Student: An arginine on one of the target's helices stands out, meeting both the backbone and the side chains of a 63-residue minibinder. The target is an antibiotic biosynthesis monooxygenase from Pseudomonadaceae: MYAFTLQAHTLPEKSQAFEDLFRTYLTPSRAEEGCIQYHMLRDASDPTLFTFFEVWQSREHLAIHSSLPHMREFHERRMEYLRRDFDIQEVEVMQPR

The binder starts as: MTEKEIVEEIRRILEQKTDPFIWVDKLLATIRELGGEDGEYFLRVMKKHFPSLGRFVEEQLAQ

Backbone model:
């Protein structure tokens, strides 16, 4: 299992376009093989700050997801939307005792 | 490369602390640099041990 958070810092004028684009990806991403959790979050006060929380069955499944045609297209053009590159943190999903 | 060495190399690539997009590009580059029979063997081993990833990578090589 592979889990991470990703922080996206959009340009103010690109915040809505970024949101609209990634909202179209939510349902397809959640339907992908090996997608366990896929959450797109926006800061409650700052509309330019987004956090993705993702859990994948394996690094293989995430590798495939990240390389789908629309994800590759976005990755090549990502700095048109962002004021700095993504901040990515690998995390552990804690289990109850 | 032996089958064991190929499996270990694929795992090493997938475990890098980099953007997952880079992982697939490295696998593609590795197969293309080997080329010919050696590249075909690498892909066959990948499809055996990592079926979904191997089929995805095979599709990318055909494009």
């Amino acid at each position: 299992m592979y889990a991470f958070t990703l922080q996206a810092h959009t340009l103010p004028e690109k915040s809505q376009a970024f949101e609209d684009l990634f909202r179209t990806y939510l349902t397809p991403s959640r339907a992908e093989e090996g997608c366990i959790q896929y959450h797109m979050l926006r800061d409650a006060s700052d509309p330019t700050l987004f956090t993705f929380f993702e859990v994948w069955q394996s690094r293989e499944h995430l590798a495939i997801h990240s390389s789908l045609p629309h994800m590759r297209e976005f990755h090549e053009r990502r700095m048109e939307y962002l004021r700095r590159d993504f901040d990515i943190q690998e995390v552990e999903v804690m289990q109850p005792r | 490369m032996t089958e064991k060495e190929i499996v270990e190399e694929i795992r090493r690539i997938l475990e890098q602390k980099t953007d997952p997009f880079i992982w697939v590009d490295k696998l593609l580059a590795t197969i293309r640099e080997l080329g010919g029979e050696d590249g075909e063997y690498f892909l066959r081993v990948m499809k055996k041990h990592f079926p979904s990833l191997g089929r995805f990578v095979e599709e990318q090589l055909a494009q």

How do they fit together?

Tutor: All structures and binding effects here are computed, not measured. That arginine, target Arg59, contacts binder Leu14 and Trp23. The binder's second helix lies along target Leu62, Ala63, Ser67, Arg72 and His75, while its fourth meets Glu60, Ile64 and Ser67.

Student: What does the binder substitution Thr30→Val do?

Tutor: Predicted affinity is essentially unchanged. Neither side chain at this second-helix position keeps a contact with the target, so the starting design remains the parent sequence.

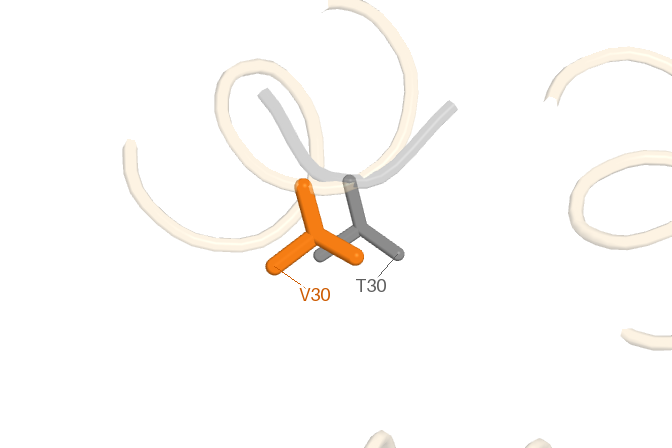
Thr30→Val has no target residue near enough to draw; close-ups show old side chains in gray, new ones in orange and target residues in blue. Here and below, any dashes link polar atoms that lie close in one sampled model; the text follows the consensus of the predictions, so the two can differ.

Student: And Asp19→Gln, Phe21→Ser, Val24→Tyr and Leu53→Val together?

Tutor: The calculation strongly disfavors this candidate. In the parent sequence, Asp19 hydrogen-bonds to target His75, Phe21 rests against Arg72 and His75, Val24 against Ala63 and Ser67, and Leu53 against Glu60. The candidate cannot be placed reliably, and no single substitution can be blamed.

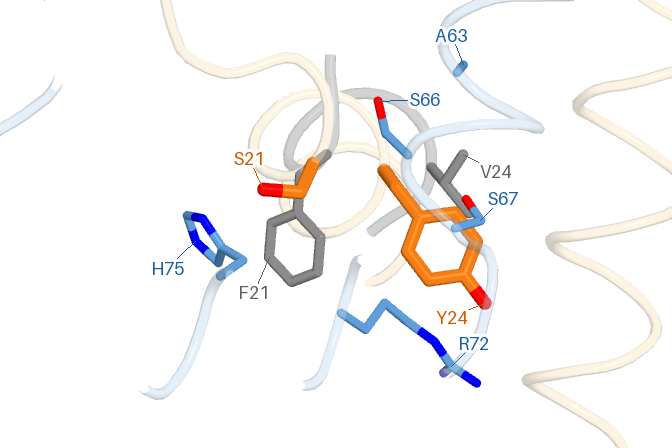
Val24→Tyr and Phe21→Ser, with target Ala63, Ser66, Ser67, Arg72 and His75.

Student: What about Leu14→Lys, Phe21→His and Ser52→Asp?

Tutor: Predicted affinity decreases sharply, and the binding geometry becomes uncertain. Lysine may be repelled by target Arg59, and aspartate by Glu33, which Ser52 grazes, but both are inferences.

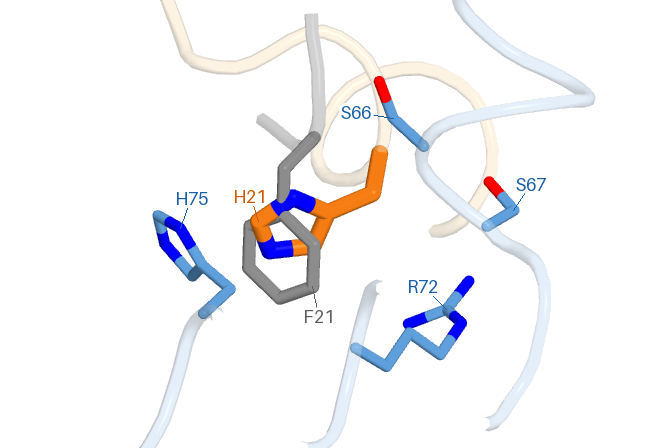
Phe21→His, with target Ser66, Ser67, Arg72 and His75.

Student: How does Phe50→Asn fare?

Tutor: The modelled interaction gets stronger, and this becomes the parent sequence. Both loop residues lie against target Glu60, so the local contact does not explain the gain. Elsewhere, binder Asp19 acquires a salt bridge to target Arg78, which may contribute.

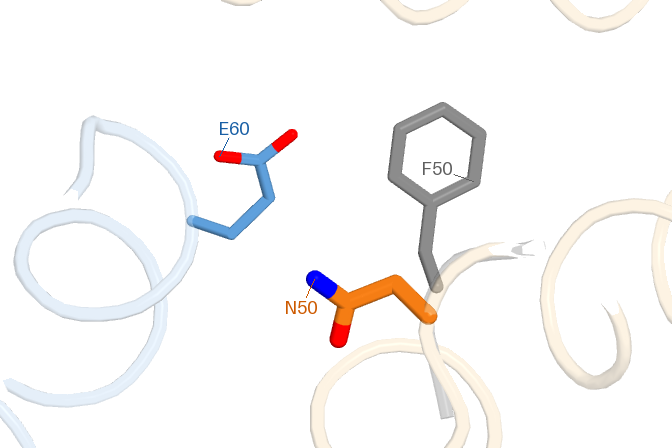
Phe50→Asn beside target Glu60.

Student: What happens with Asp19→Gln, Phe21→Gly and Val24→Tyr?

Tutor: Predicted affinity decreases greatly. Gln19 loses the bridge to target Arg78, and Gly21 trades the ring's packing for a backbone hydrogen bond to Arg72. Tyr24 meets target Ser67 and Arg72, leaving Ala63. New hydrogen bonds from binder Pro20 and Asp25 apparently cannot compensate.

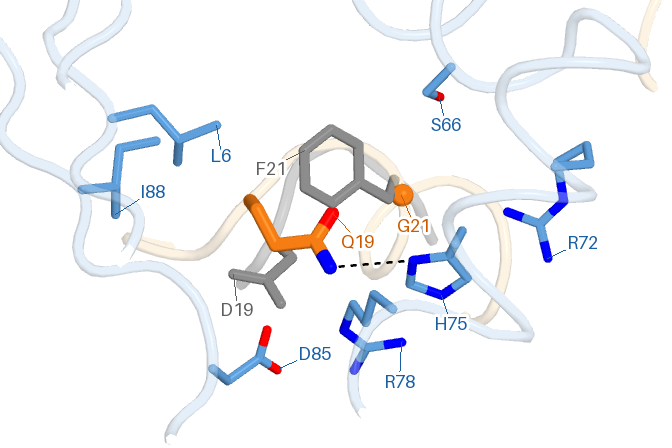
Phe21→Gly and Asp19→Gln, with target residues including Ser66, Arg72, His75 and Arg78.

Student: And Glu8→Ala, Glu15→Arg and Asp25→Met?

Tutor: The calculation favors them, and all three enter the parent sequence. Their own contacts do not say why: position 8 has no lasting partner, Arg15 brings a like charge against target Arg59, and Met25 loses a salt bridge to Arg72. New hydrogen bonds may help, including backbone bonds linking binder Pro20 and Phe21 to target Ser66, although Asp19 loses its bridge.

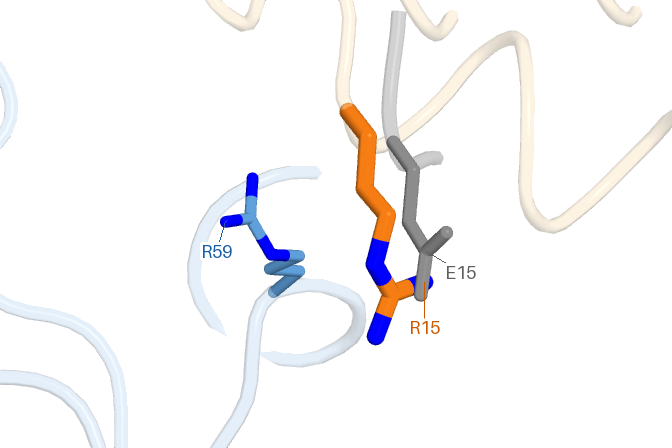
Glu15→Arg beside target Arg59.

Student: What about Leu14→Phe, Asp19→Val, Phe21→Gly and Ser52→Gln?

Tutor: The modelled interaction gets much weaker, with no dependable bound arrangement. Glycine removes a ring that touches target Ser66, Ser67, Arg72 and His75, and can loosen a helix, though the other substitutions may also matter.

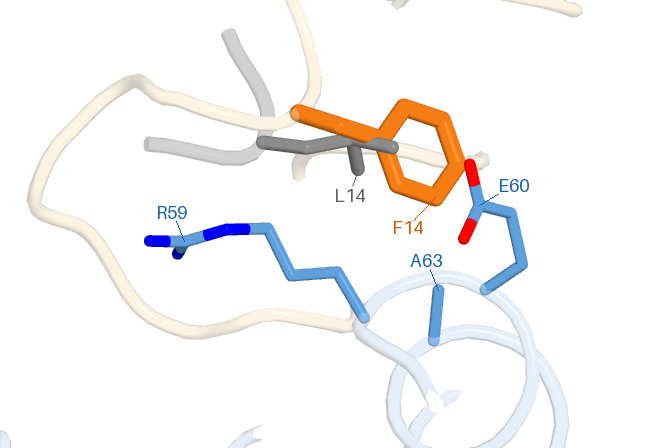
Leu14→Phe, with target Arg59, Glu60 and Ala63.

Student: What does Asp19→Pro do alone?

Tutor: It is heavily disfavored by the calculation. Asp19, in the loop before the second helix, lies against target Ile88, whereas the candidate has no trustworthy placement. Proline removes the charge and, next to binder Pro20, may constrain the loop unsuitably.

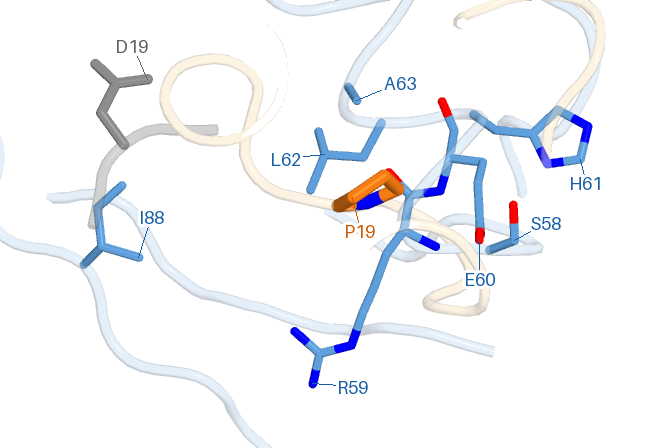
Asp19→Pro laid onto the parent sequence's pose, with target Ser58 through Ala63 and Ile88.

Student: And Phe21→His alone?

Tutor: Predicted affinity holds about level, so the parent sequence stays. Histidine keeps the contacts with target Ser66 and His75 but loses Ser67 and Arg72. Binder Asp19 regains target Arg78, and Ser52 hydrogen-bonds to Glu33. A smaller, polar ring seems acceptable here.

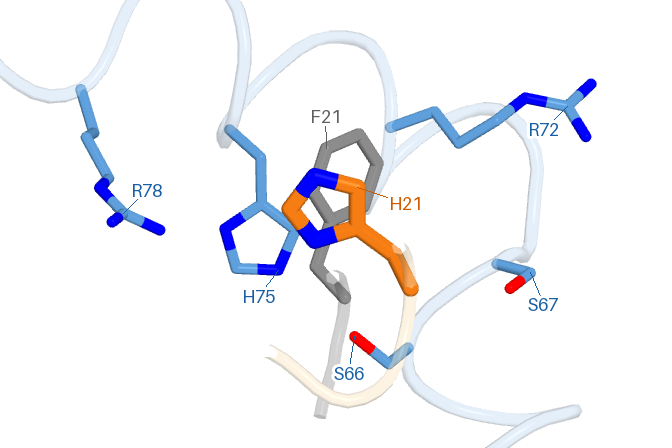
Phe21→His, with target Ser66, Ser67, Arg72, His75 and Arg78.

Student: How do Leu14→Tyr, Phe56→Met and Gln63→Glu fare?

Tutor: There is a large decrease in predicted affinity. Tyr14 reaches target Ala63 while binder Trp23 loses it, suggesting crowding, and Met56 lacks phenylalanine's contact with target Leu68. A new salt bridge from Glu63 to target Arg72 does not rescue the combination.

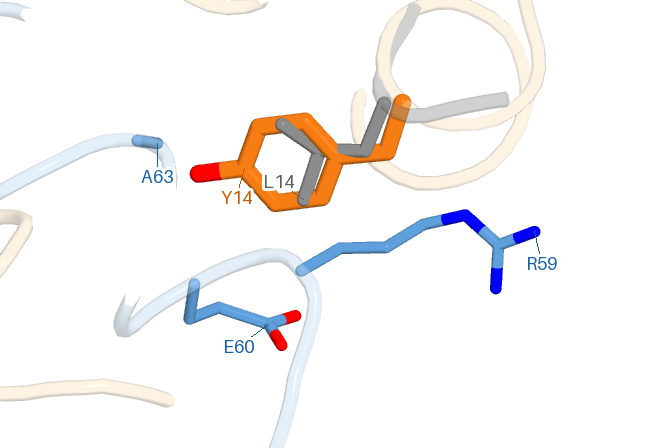
Leu14→Tyr, with target Arg59, Glu60 and Ala63.

Student: What about Leu53→Ile?

Tutor: The modelled interaction gets far weaker. Both isomers touch target Glu60, so the contacts leave this unexplained. Isoleucine branches nearer the backbone, which may suit the fourth helix less well.

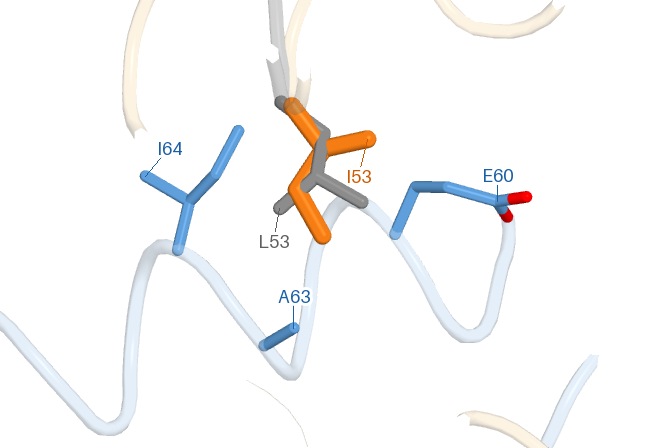
Leu53→Ile, with target Glu60, Ala63 and Ile64.

Student: And Phe21→His, Met25→Asp, Tyr41→Phe and Asn50→Phe?

Tutor: Predicted affinity increases, making this the parent sequence. His21 sits against target Ser66, Ser67 and His75, and Asp25 restores the bridge to Arg72. Phe41 makes no lasting target contact, and Phe50 still meets Glu60. Binder Asp19 also pairs with target Arg78, and Ser52 with Glu33. Matching acids to both arginines plausibly helps, but the credit belongs to the set.

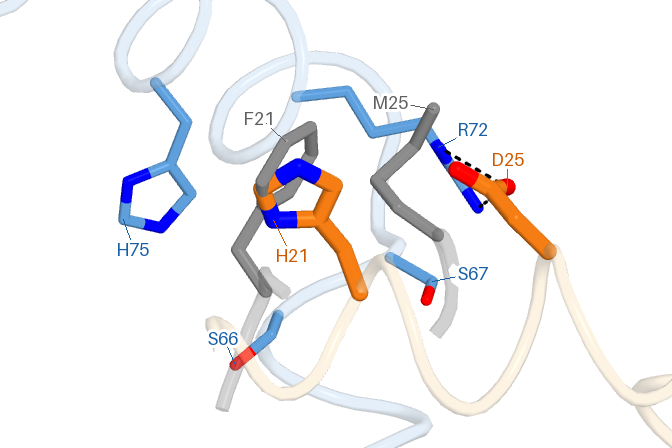
Phe21→His and Met25→Asp, with target Ser66, Ser67, Arg72 and His75.

Student: What follows from Asp19→Ile, Phe50→Ser and Ser52→Asn?

Tutor: This candidate is strongly disfavored by the calculation. Ser50 hydrogen-bonds to target Glu60, and Asn52 to Glu33 and His61. Ile19, however, touches target Arg78 without pairing with its charge, and binder Val24 loses Ser67. Those losses may outweigh the added bonds.

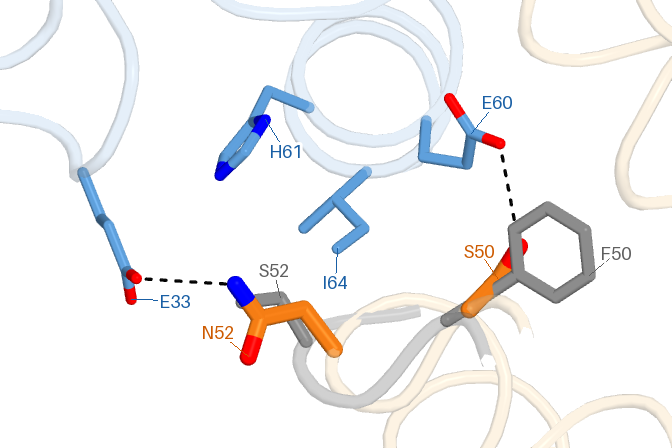
Ser52→Asn and Phe50→Ser, with target Glu33, Glu60, His61 and Ile64.

Student: What about Arg15→Lys, Pro20→Ile, Asp25→Ile and Phe50→Gln?

Tutor: Predicted affinity decreases steeply. Lys15 and Gln50 keep their target neighbors, Arg59 and Glu60, while Ile20 exchanges Ser66 for Ile88. The salt bridges to target Arg72 and Arg78 both disappear, a possible cost, though an earlier parent sequence manages without them.

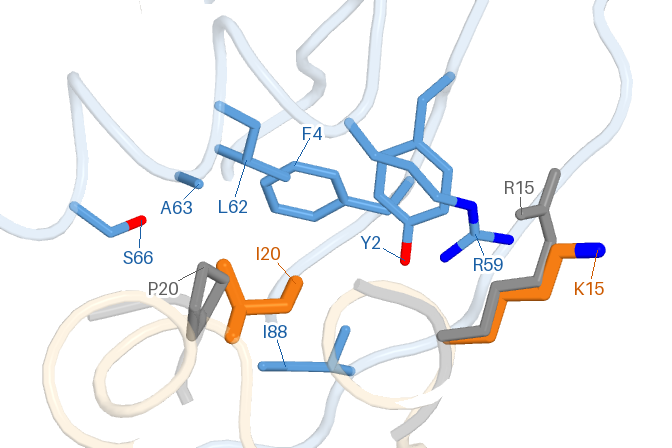
Pro20→Ile and Arg15→Lys, with target residues including Arg59, Leu62, Ser66 and Ile88.

Student: How does His21→Gln fare?

Tutor: The modelled interaction gets much weaker. Glutamine adds hydrogen bonds with target Arg72 and His75 but loses Ser67, and binder Asp19 loses its bridge. A flat ring probably fits this surface better than a flexible amide.

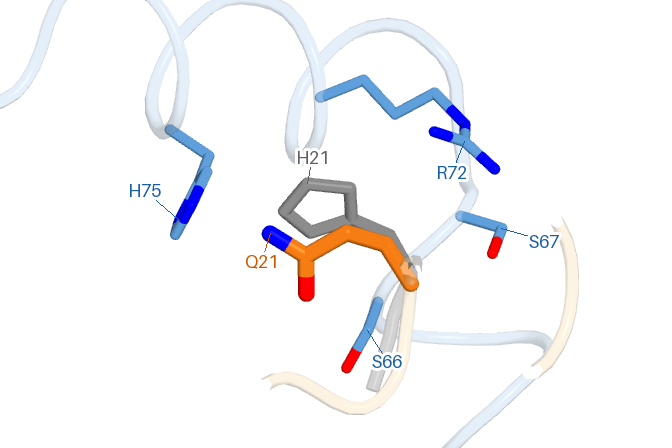
His21→Gln, with target Ser66, Ser67, Arg72 and His75.

Student: And Ala8→Glu, Asp19→Glu, His21→Phe and Phe50→Leu?

Tutor: The calculation disfavors them. Glu8 has no steady partner, Glu19 keeps the bridge to target Arg78, Leu50 keeps Glu60, and Phe21 touches Arg72 instead of Ser67. With so much preserved, the cause is unclear.

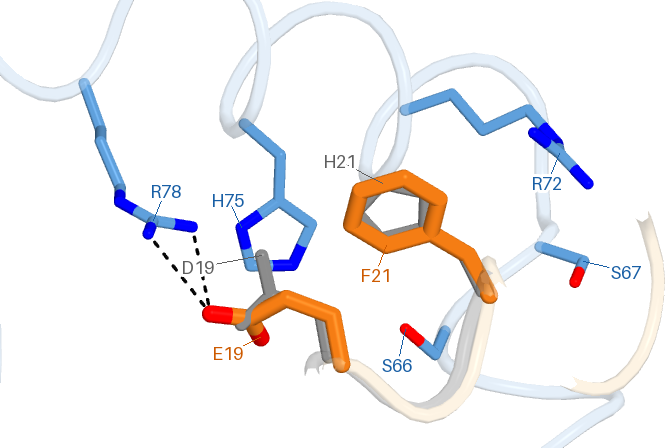
His21→Phe and Asp19→Glu, with target Ser66, Ser67, Arg72, His75 and Arg78.

Student: Which design is best overall?

Tutor: The one carrying Glu8→Ala, Glu15→Arg, Phe21→His and Tyr41→Phe, with positions 25 and 50 back to their original residues. Its interface is confidently modelled, and the calculation favors it far above the start: MTEKEIVAEIRRILRQKTDPHIWVDKLLATIRELGGEDGEFFLRVMKKHFPSLGRFVEEQLAQ

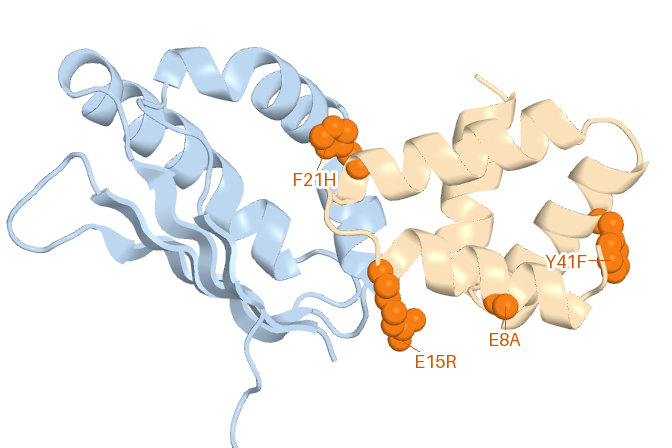
The whole complex, with the target pale blue, the binder pale orange and side chains that differ from the start as orange spheres.

Student: What does this target want from a binder?

Tutor: The predictions favor a nonpolar face, with binder Leu14, Pro20, Trp23, Val24, Leu53 and Phe56 covering the target helix from Arg59 to Ser67. That rests mostly on contacts, since only Leu53 is varied alone and Trp23 never changes. Position 21 does best with a ring, histidine or phenylalanine, against target Ser66 and His75.

Around that face, the best design pairs binder Asp19 with target Arg78, Asp25 with Arg72, and Ser52 with Glu33. Every candidate replacing Asp19 is disfavored, whereas favored designs also include methionine at 25 and asparagine at 50. The predictions argue against proline at 19, isoleucine at 53, and giving up the ring at 21, even for extra hydrogen bonds.